# Editing a minibinder against a bacterial toxin 50 domain

The starting design was a 63-residue minibinder against a Bacterial toxin 50 domain-containing protein from a Brevundimonas species. Every structure and binding effect described here was computed, not measured.

Target sequence: MTAQAGRFGNAIARVTPGTAQRAQVIQQRTQQANLATHPEGWNRLNAAKQAVHSPGTNREGASILNESASKLFERHAGLGQTVAGTRGAPGFRERITEPGRVIGQVVDRAGNAQATDSAIVHYSRTGYHIVPSNPSGNPMFFPVP

Starting binder sequence: MAGWAEDDPETRELIEEAAEAVDAYERDPNPSPEKRRALDELQRALEEGGPPAEIRRLARVLQ

Backbone model:
């Protein structure tokens, strides 16, 4: 059952303007469907928890999100990579990535900050909050300070 | 977080108090209507930069 149909399909696939529009519509519908499975409260910003990770109000030593959490949520929530739990159940977390852009700084236990394009969305009935996570795919994209 | 004094220890304490209150709310499996309203008001006040005294009052309601 591990046929190479995907490689064959990739070899003949062509991207046209109409194909890109349909892909965006499908992605938006998938996102909406996934967010709709979330329990009450999950899709609202948890402002208190987010402020702990926001410039100027952050807890000492916390990773800092430099982008609007609600805009990142709007673009990526529901489409991320599951990194804990099951969507819709307590403990679910998903990783999101903003290609080509630094969205925050990850701070390790020693206090070292590293720029990242990636974050984890945490969910609960009081809302979501977004915490920068290590860049996993392209270390050349994030220069050491 | 609009309107907050940046890198101010009192603002950080306010934020920590609010975060602890939200955590307490999460531990209540059946929050009262008063607590539900207070959560909504607290989150809005934090987003809009509301008075610290009101944020503390709302945080206490959640606990």
């Amino acid at each position: 059952m591990t046929a190479q149909a995907g490689r064959f399909g990739n070899a003949i696939a062509r991207v046209t303007p109409g194909t890109a529009q349909r892909a965006q519509v499908i992605q938006q519908r998938t996102q909406q469907a996934n967010l709709a499975t979330h329990p009450e409260g999950w899709n609202r910003l948890n402002a208190a928890k987010q402020a702990v990770h926001s410039p100027g109000t952050n807890r000492e030593g916390a990773s800092i999100l430099n982008e609007s959490a609600s805009k990142l949520f709007e673009r990526h929530a529901g489409l991320g990579q599951t990194v804990a739990g099951t969507r819709g159940a307590p403990g679910f977390r998903e990783r999101i990535t903003e290609p080509g852009r630094v969205i925050g700084q990850v701070v390790d236990r020693a206090g070292n900050a590293q720029a990242t394009d990636s974050a984890i969305v945490h969910y609960s009935r009081t809302g979501y909050h977004i915490v920068p996570s290590n860049p996993s795919g392209n270390p050349m994209f994030f220069p050491v300070p | 977080m609009a309107g907050w004094a940046e890198d101010d220890p009192e603002t950080r304490e306010l934020i920590e108090e609010a975060a602890e209150a939200v955590d307490a709310y999460e531990r209540d499996p059946n929050p009262s209507p008063e607590k539900r309203r207070a959560l909504d008001e607290l989150q809005r006040a934090l987003e809009e930069g509301g008075p610290p005294a009101e944020i503390r009052r709302l945080a206490r309601v959640l606990q």

The binder met the target with two helices and an N-terminal loop. That loop and the early turns of helix 1 lay along the target's Gly56–Arg59 loop, while the far end of helix 1 reached the target's Ser124–Thr126 loop. Helix 2 faced target residues Arg44 to Ala48. Salt bridges joined binder Glu16, Asp23 and Asp40 to target Arg59, Lys49 and Arg44, respectively.

Each candidate was made from, and compared with, the best design so far. Residues below belong to the binder unless labelled as the target's.

## Facing the target's Thr126 and Gly56 loops

The first candidate carried E26Q. At the end of helix 1, Glu26 hydrogen-bonded to target Ser124 and Thr126 and, through its backbone, to target Arg125. The predicted consequence for complex formation was a large loss. The candidate could not be placed reliably on the target. Glutamine keeps the size of glutamate but not its charge, so this hydroxyl-bearing loop may need a carboxylate as its partner.

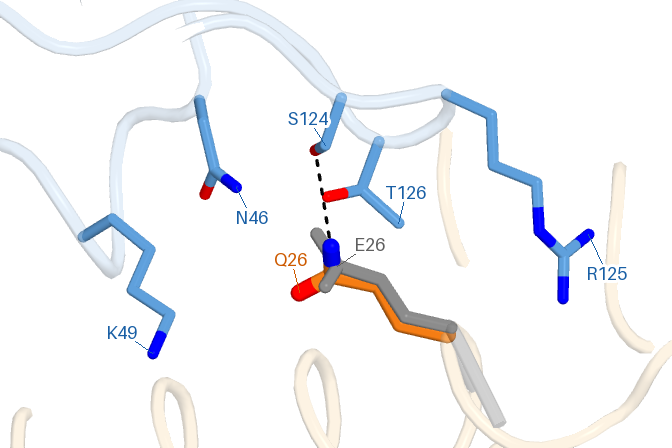
E26Q beside target Ser124, Arg125 and Thr126, with the old side chain in gray, the new one in orange and target residues in blue. Here and below, any dashes link polar atoms that lie close in one sampled model; the description keeps to bonds found in a majority of the models.

D7F changed the N-terminal loop, where Asp7 made a backbone-to-backbone hydrogen bond with target Gly56. With this edit, affinity was expected to fall. Phe7 only grazed target Asn58, the backbone bond disappeared, and Met1 lost touch with target Ala47. A side chain can influence a backbone bond by shaping its loop, which the bulky ring probably did here.

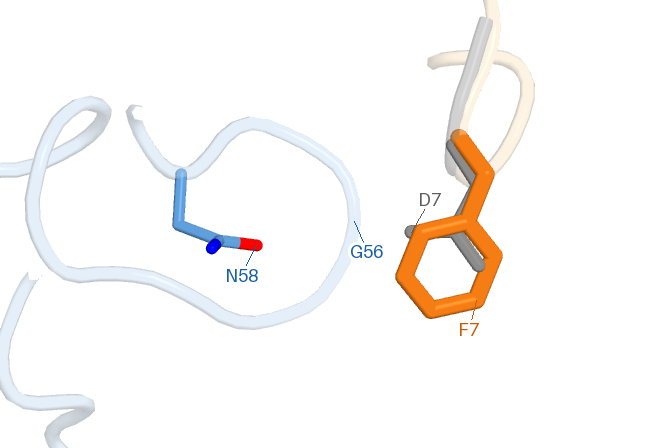
D7F with target Gly56 and Asn58.

L39Y replaced a helix 2 leucine that rested against target Thr126. The computed verdict was that binding worsened. Tyr39 kept the contact and added a hydrogen bond to the backbone of target Thr126, but Gln43 lost its own bond to that backbone. The larger ring seems to have exchanged one bond for another while fitting less comfortably.

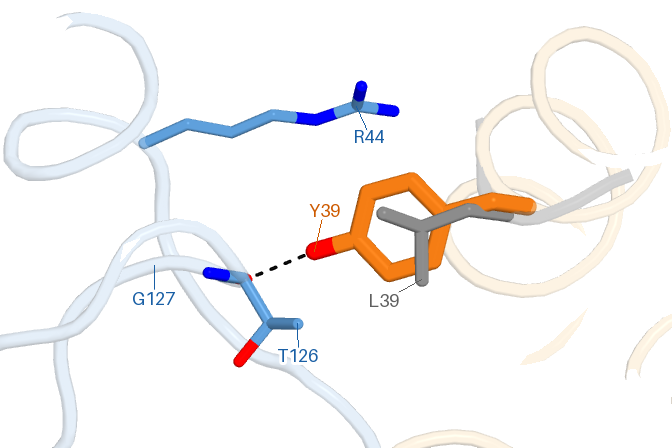
L39Y with target Arg44, Thr126 and Gly127.

## Helix 2 and the end of helix 1

Q43I/E47K altered successive turns of helix 2. Gln43 hydrogen-bonded to target Asn46 and to the backbone of target Ala47, Ala48 and Thr126, whereas Glu47 only brushed target Leu45 and Ala47. The pair was predicted to be strongly detrimental, and no dependable binding position emerged. Either the β-branched isoleucine or the added positive charge near a basic surface could have been responsible.

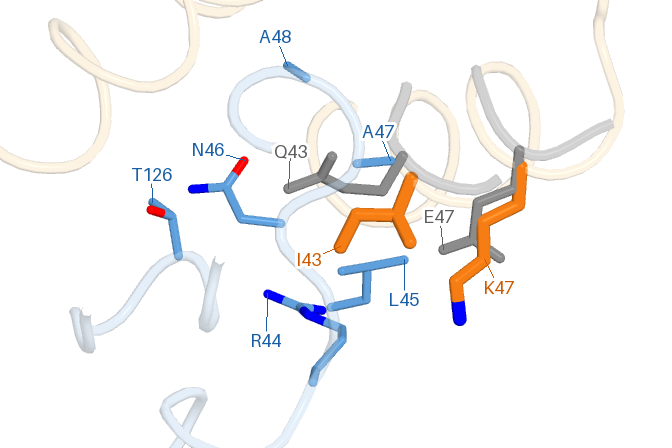
Q43I/E47K overlaid on the earlier design's pose, with target Arg44 through Ala48 and Thr126.

E26L returned to the glutamate that bonded with the target's Ser124–Thr126 loop. This variant was predicted to bind much less strongly. Its placement was uncertain, as with glutamine. Leucine offers neither charge nor side-chain hydrogen bonds, which again suggested a need for the carboxylate.

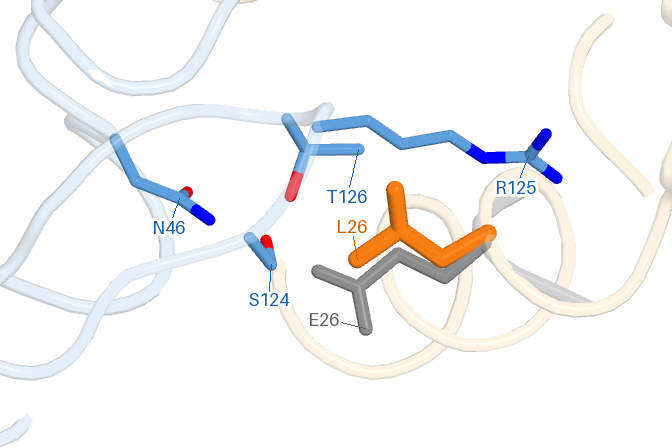
E26L overlaid on the earlier design's pose, with target Asn46, Ser124, Arg125 and Thr126.

Y25R changed the neighboring tyrosine, which leaned on target Thr126 and bonded through its backbone to target Arg125. The modelled result was a large loss of binding, with no well-defined complex. Arginine removed the aromatic surface and brought a positive charge near target Arg125, and either change may have unsettled this end of the helix.

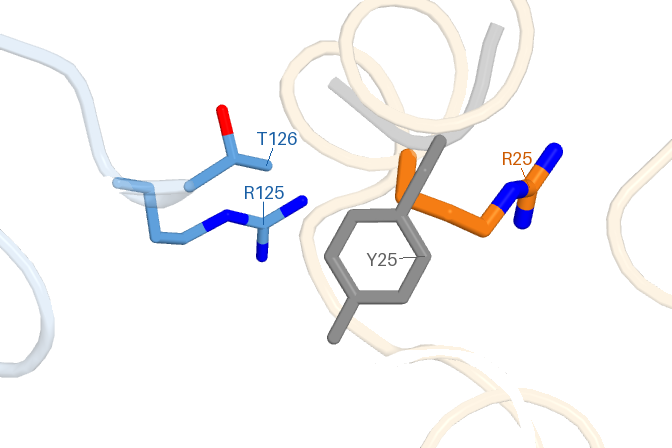
Y25R with target Arg125 and Thr126.

## The N-terminal loop and the edge of helix 2

E6L replaced a loop glutamate that lay against target Gly56 without a hydrogen bond or salt bridge. Predicted affinity rose, and the candidate became the best design so far. Leu6 held the same contact and Arg12 gained a further hydrogen bond to target Asn58, although Met1 left target Ala47. Glycine leaves its backbone exposed, and a nonpolar side chain can probably cover it more cheaply than a charged one, which must shed water.

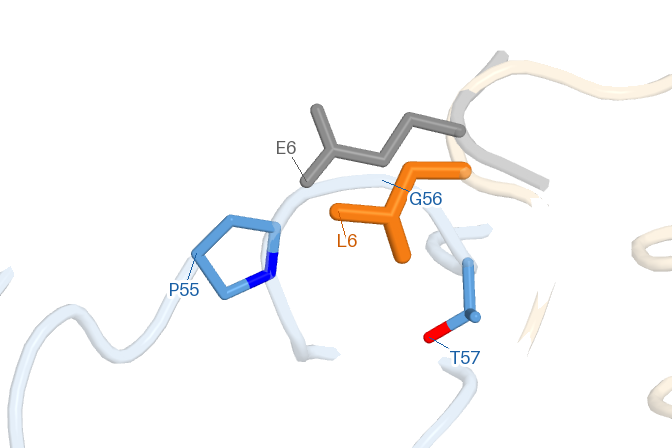
E6L with target Pro55, Gly56 and Thr57.

With Leu6 in place, D7M revisited the aspartate whose backbone paired with target Gly56. The computed verdict was much worse binding. The binder no longer had a convincing position on the target. Like phenylalanine, methionine lacks the short polar group with which aspartate often stabilizes a turn, a plausible reason for both results.

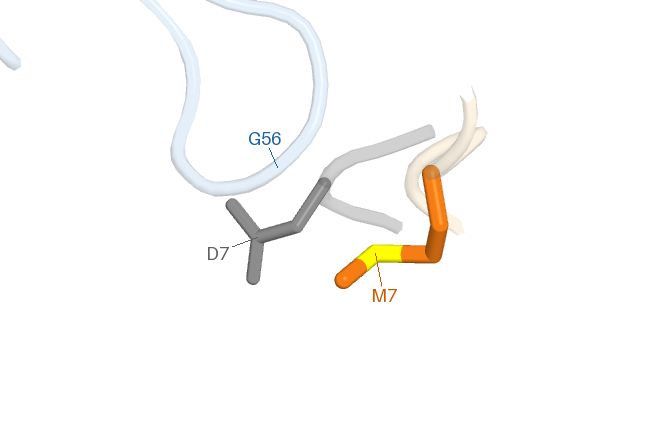
D7M with target Gly56.

E47D shortened the helix 2 glutamate that lightly touched target Leu45 and Ala47. This edit was predicted to be highly detrimental. Asp47 retained only a faint contact with target Ala47, too small a change to explain the result. Aspartate's weaker preference for helices may have contributed.

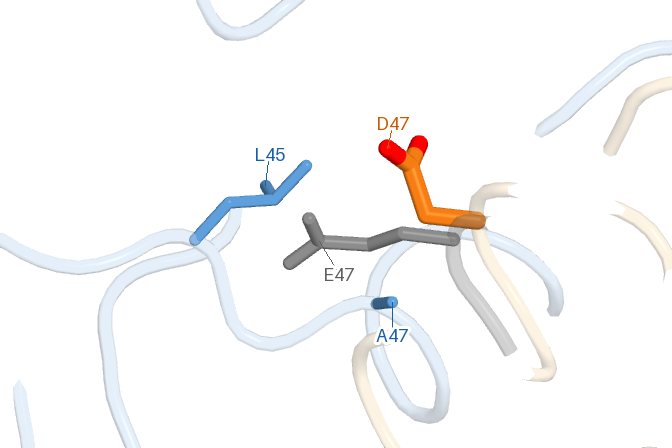
E47D with target Leu45 and Ala47.

## Along the target's Gly56–Arg59 loop

L6F enlarged the leucine covering target Gly56. In the prediction, the variant bound less strongly, so leucine stayed. Phe6 still lay against the same glycine, leaving no obvious explanation in the contacts. A rigid ring may simply have fitted this spot less well.

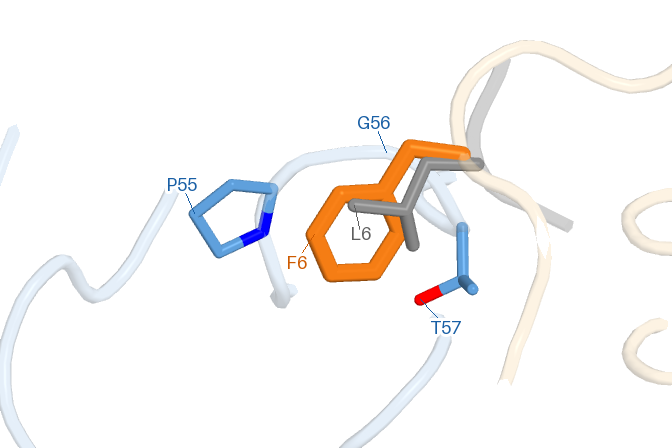
L6F with target Pro55, Gly56 and Thr57.

R12L/E16D changed two helix 1 residues. Arg12 lay against target Thr57 and hydrogen-bonded to target Asn58, including its backbone, while Glu16 formed a salt bridge with target Arg59. The predicted effect on complex formation was a large loss. Leu12 still touched target Thr57, Asp16 kept the salt bridge, and Glu47 settled against target Ala47, but the bonds to target Asn58 were gone. Their loss was a likely cause, though the shorter aspartate could have shared the blame.

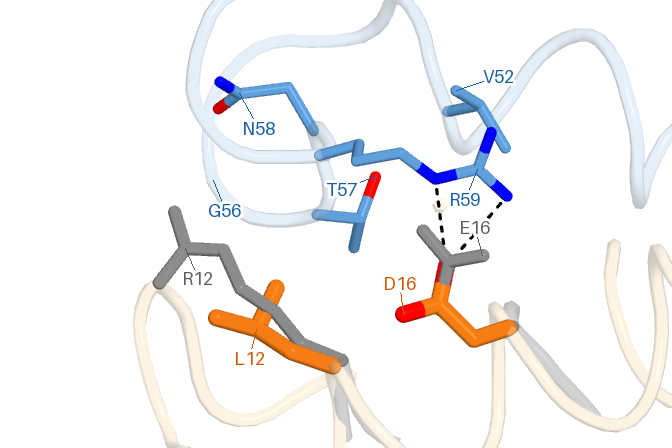
R12L/E16D with target Val52, Gly56, Thr57, Asn58 and Arg59.

## The target-facing sides of both helices

Q43L replaced the helix 2 glutamine, which in the best design so far touched target Asn46 and bonded to the backbone of target Ala47 and Thr126. Affinity was expected to rise with this edit, and it was carried forward alongside E6L. Leu43 gave up the hydrogen bonds but nestled against target Arg44 and Asn46, and Glu47 made firmer contact with target Ala47. Nonpolar packing apparently outweighed the polar bonds. The earlier Q43I/E47K result was therefore unlikely to reflect the loss of glutamine alone.

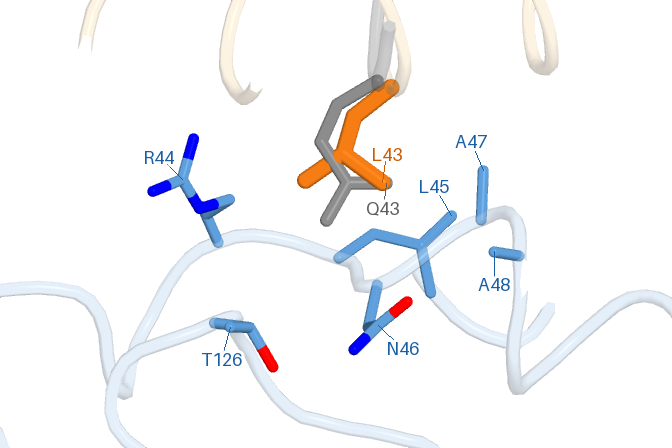
Q43L with target Arg44 through Ala48 and Thr126.

E16W/Y25D edited both the salt bridge to target Arg59 and the tyrosine beside target Arg125 and Thr126. The computed verdict was far worse binding, and the complex could not be modelled with confidence. Tryptophan cannot form the salt bridge and aspartate lacks tyrosine's broad ring, but their separate effects were unknown.

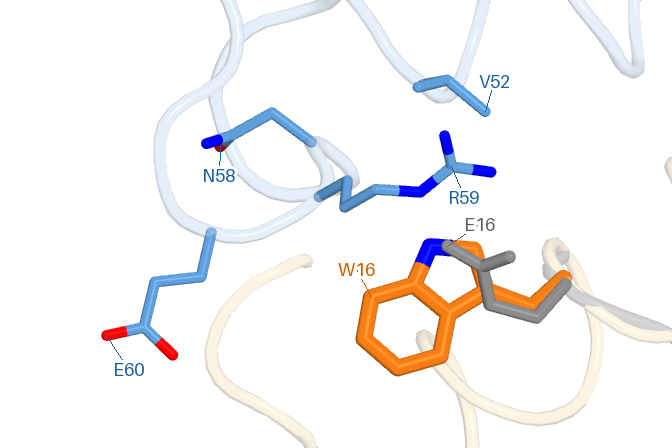
E16W overlaid on the earlier design's pose, with target Val52, Asn58, Arg59 and Glu60.

L46P changed the helix 2 leucine that covered target Ala47 and Ala48. It was predicted to be severely detrimental. No reliable placement remained. Proline lacks the backbone NH that a helix needs, so it probably distorted helix 2 as well as uncovering the alanines.

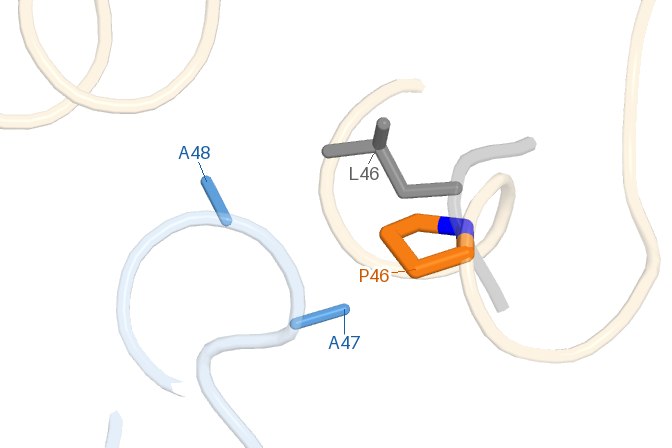
L46P overlaid on the earlier design's pose, with target Ala47 and Ala48.

T11H replaced a threonine early in helix 1 that only skimmed target Thr57. The variant was predicted to bind far less strongly. His11 found no lasting partner, and neighboring Arg12 lost a hydrogen bond to target Asn58. The ring may have disturbed the local geometry, although these changes hardly accounted for the size of the drop.

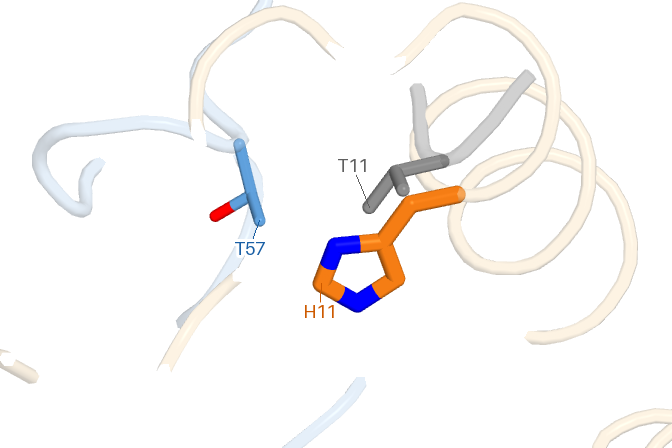
T11H with target Thr57.

R12S/E26P changed both ends of helix 1, where Arg12 engaged target Thr57 and Asn58 and Glu26 engaged target Ser124 through Thr126. The predicted consequence was a large loss, with the binder's position left unresolved. Serine was probably too short to replace arginine, and proline removed the carboxylate while constraining the backbone. Either could have been enough.

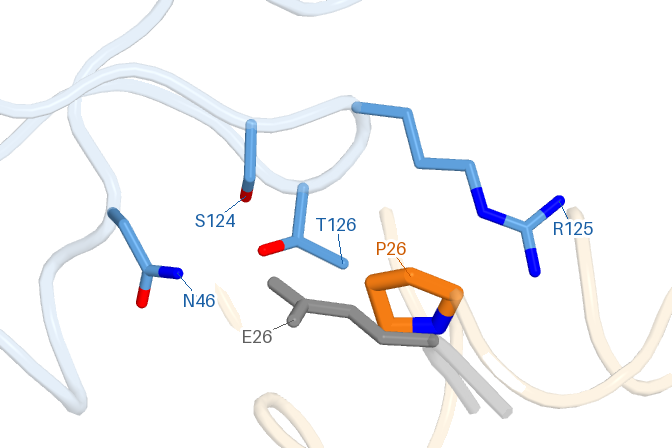
E26P overlaid on the earlier design's pose, with target Asn46, Ser124, Arg125 and Thr126.

## The approach to helix 1 and its middle

D7N/D8S neutralized adjacent loop aspartates. Asp7 made the backbone bond to target Gly56, which Asp8 only brushed. With both edits, predicted affinity rose, and this became the best design so far. Asn7 preserved the backbone bond, while Ser8 had no persistent target contact. Met1 left target Ala51, and Arg12 lost its contact with target Thr57 and its extra bond to target Asn58, so the contacts did not explain the gain. Asparagine, like aspartate, suits turns and may have preserved the loop's shape, but neither edit could be credited alone.

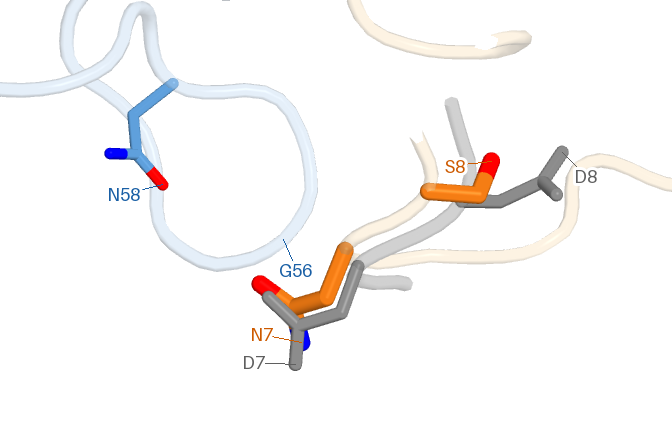
D7N/D8S with target Gly56 and Asn58.

A19M enlarged a mid-helix alanine that made slight contact with target Ala48 and Lys49. The computed verdict was much worse binding. The candidate had no trustworthy docked position, perhaps because helix 1 passed too close to the target here to accommodate methionine.

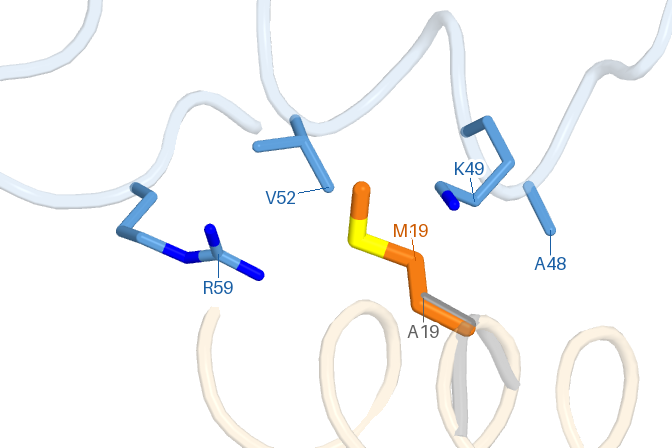
A19M overlaid on the earlier design's pose, with target Ala48, Lys49, Val52 and Arg59.

## What this target wants from a binder

The best design overall carried E6L, D7N, D8S and Q43L. It was predicted to bind far better than the starting design, with a confidently modelled interface.

Final binder sequence: MAGWALNSPETRELIEEAAEAVDAYERDPNPSPEKRRALDELLRALEEGGPPAEIRRLARVLQ

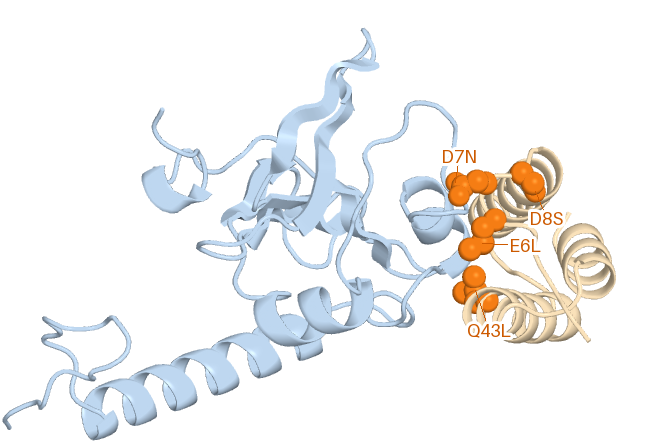
The whole final complex, with the target in pale blue, the binder in pale orange and the side chains that differ from the start as orange spheres.

At the target's Ser124–Thr126 loop, the predictions favored keeping the carboxylate of Glu26 and the ring of Tyr25, with Val22 and Leu39 also against target Thr126. Along the target's Gly56–Arg59 loop, they favored leucine at position 6, a short polar residue at 7, and Arg12 reaching the backbone of target Asn58. Trp4 and Ile15 covered target Thr57 in both the starting and final designs, though neither was edited.

On helix 2, the predictions favored leucines at 43 and 46, against target Arg44, Asn46, Ala47 and Ala48. Acidic Glu16, Asp23 and Asp40 remained paired with the target's basic residues, although none was tested alone.

The predictions argued against extra bulk at positions 11 and 19, aromatic rings at 6, 7 and 39, methionine at 7, proline within helix 2, and shortening Glu47. They favored modest changes of similar size, with leucine where a polar side chain could be spared and the carboxylate at position 26 left intact.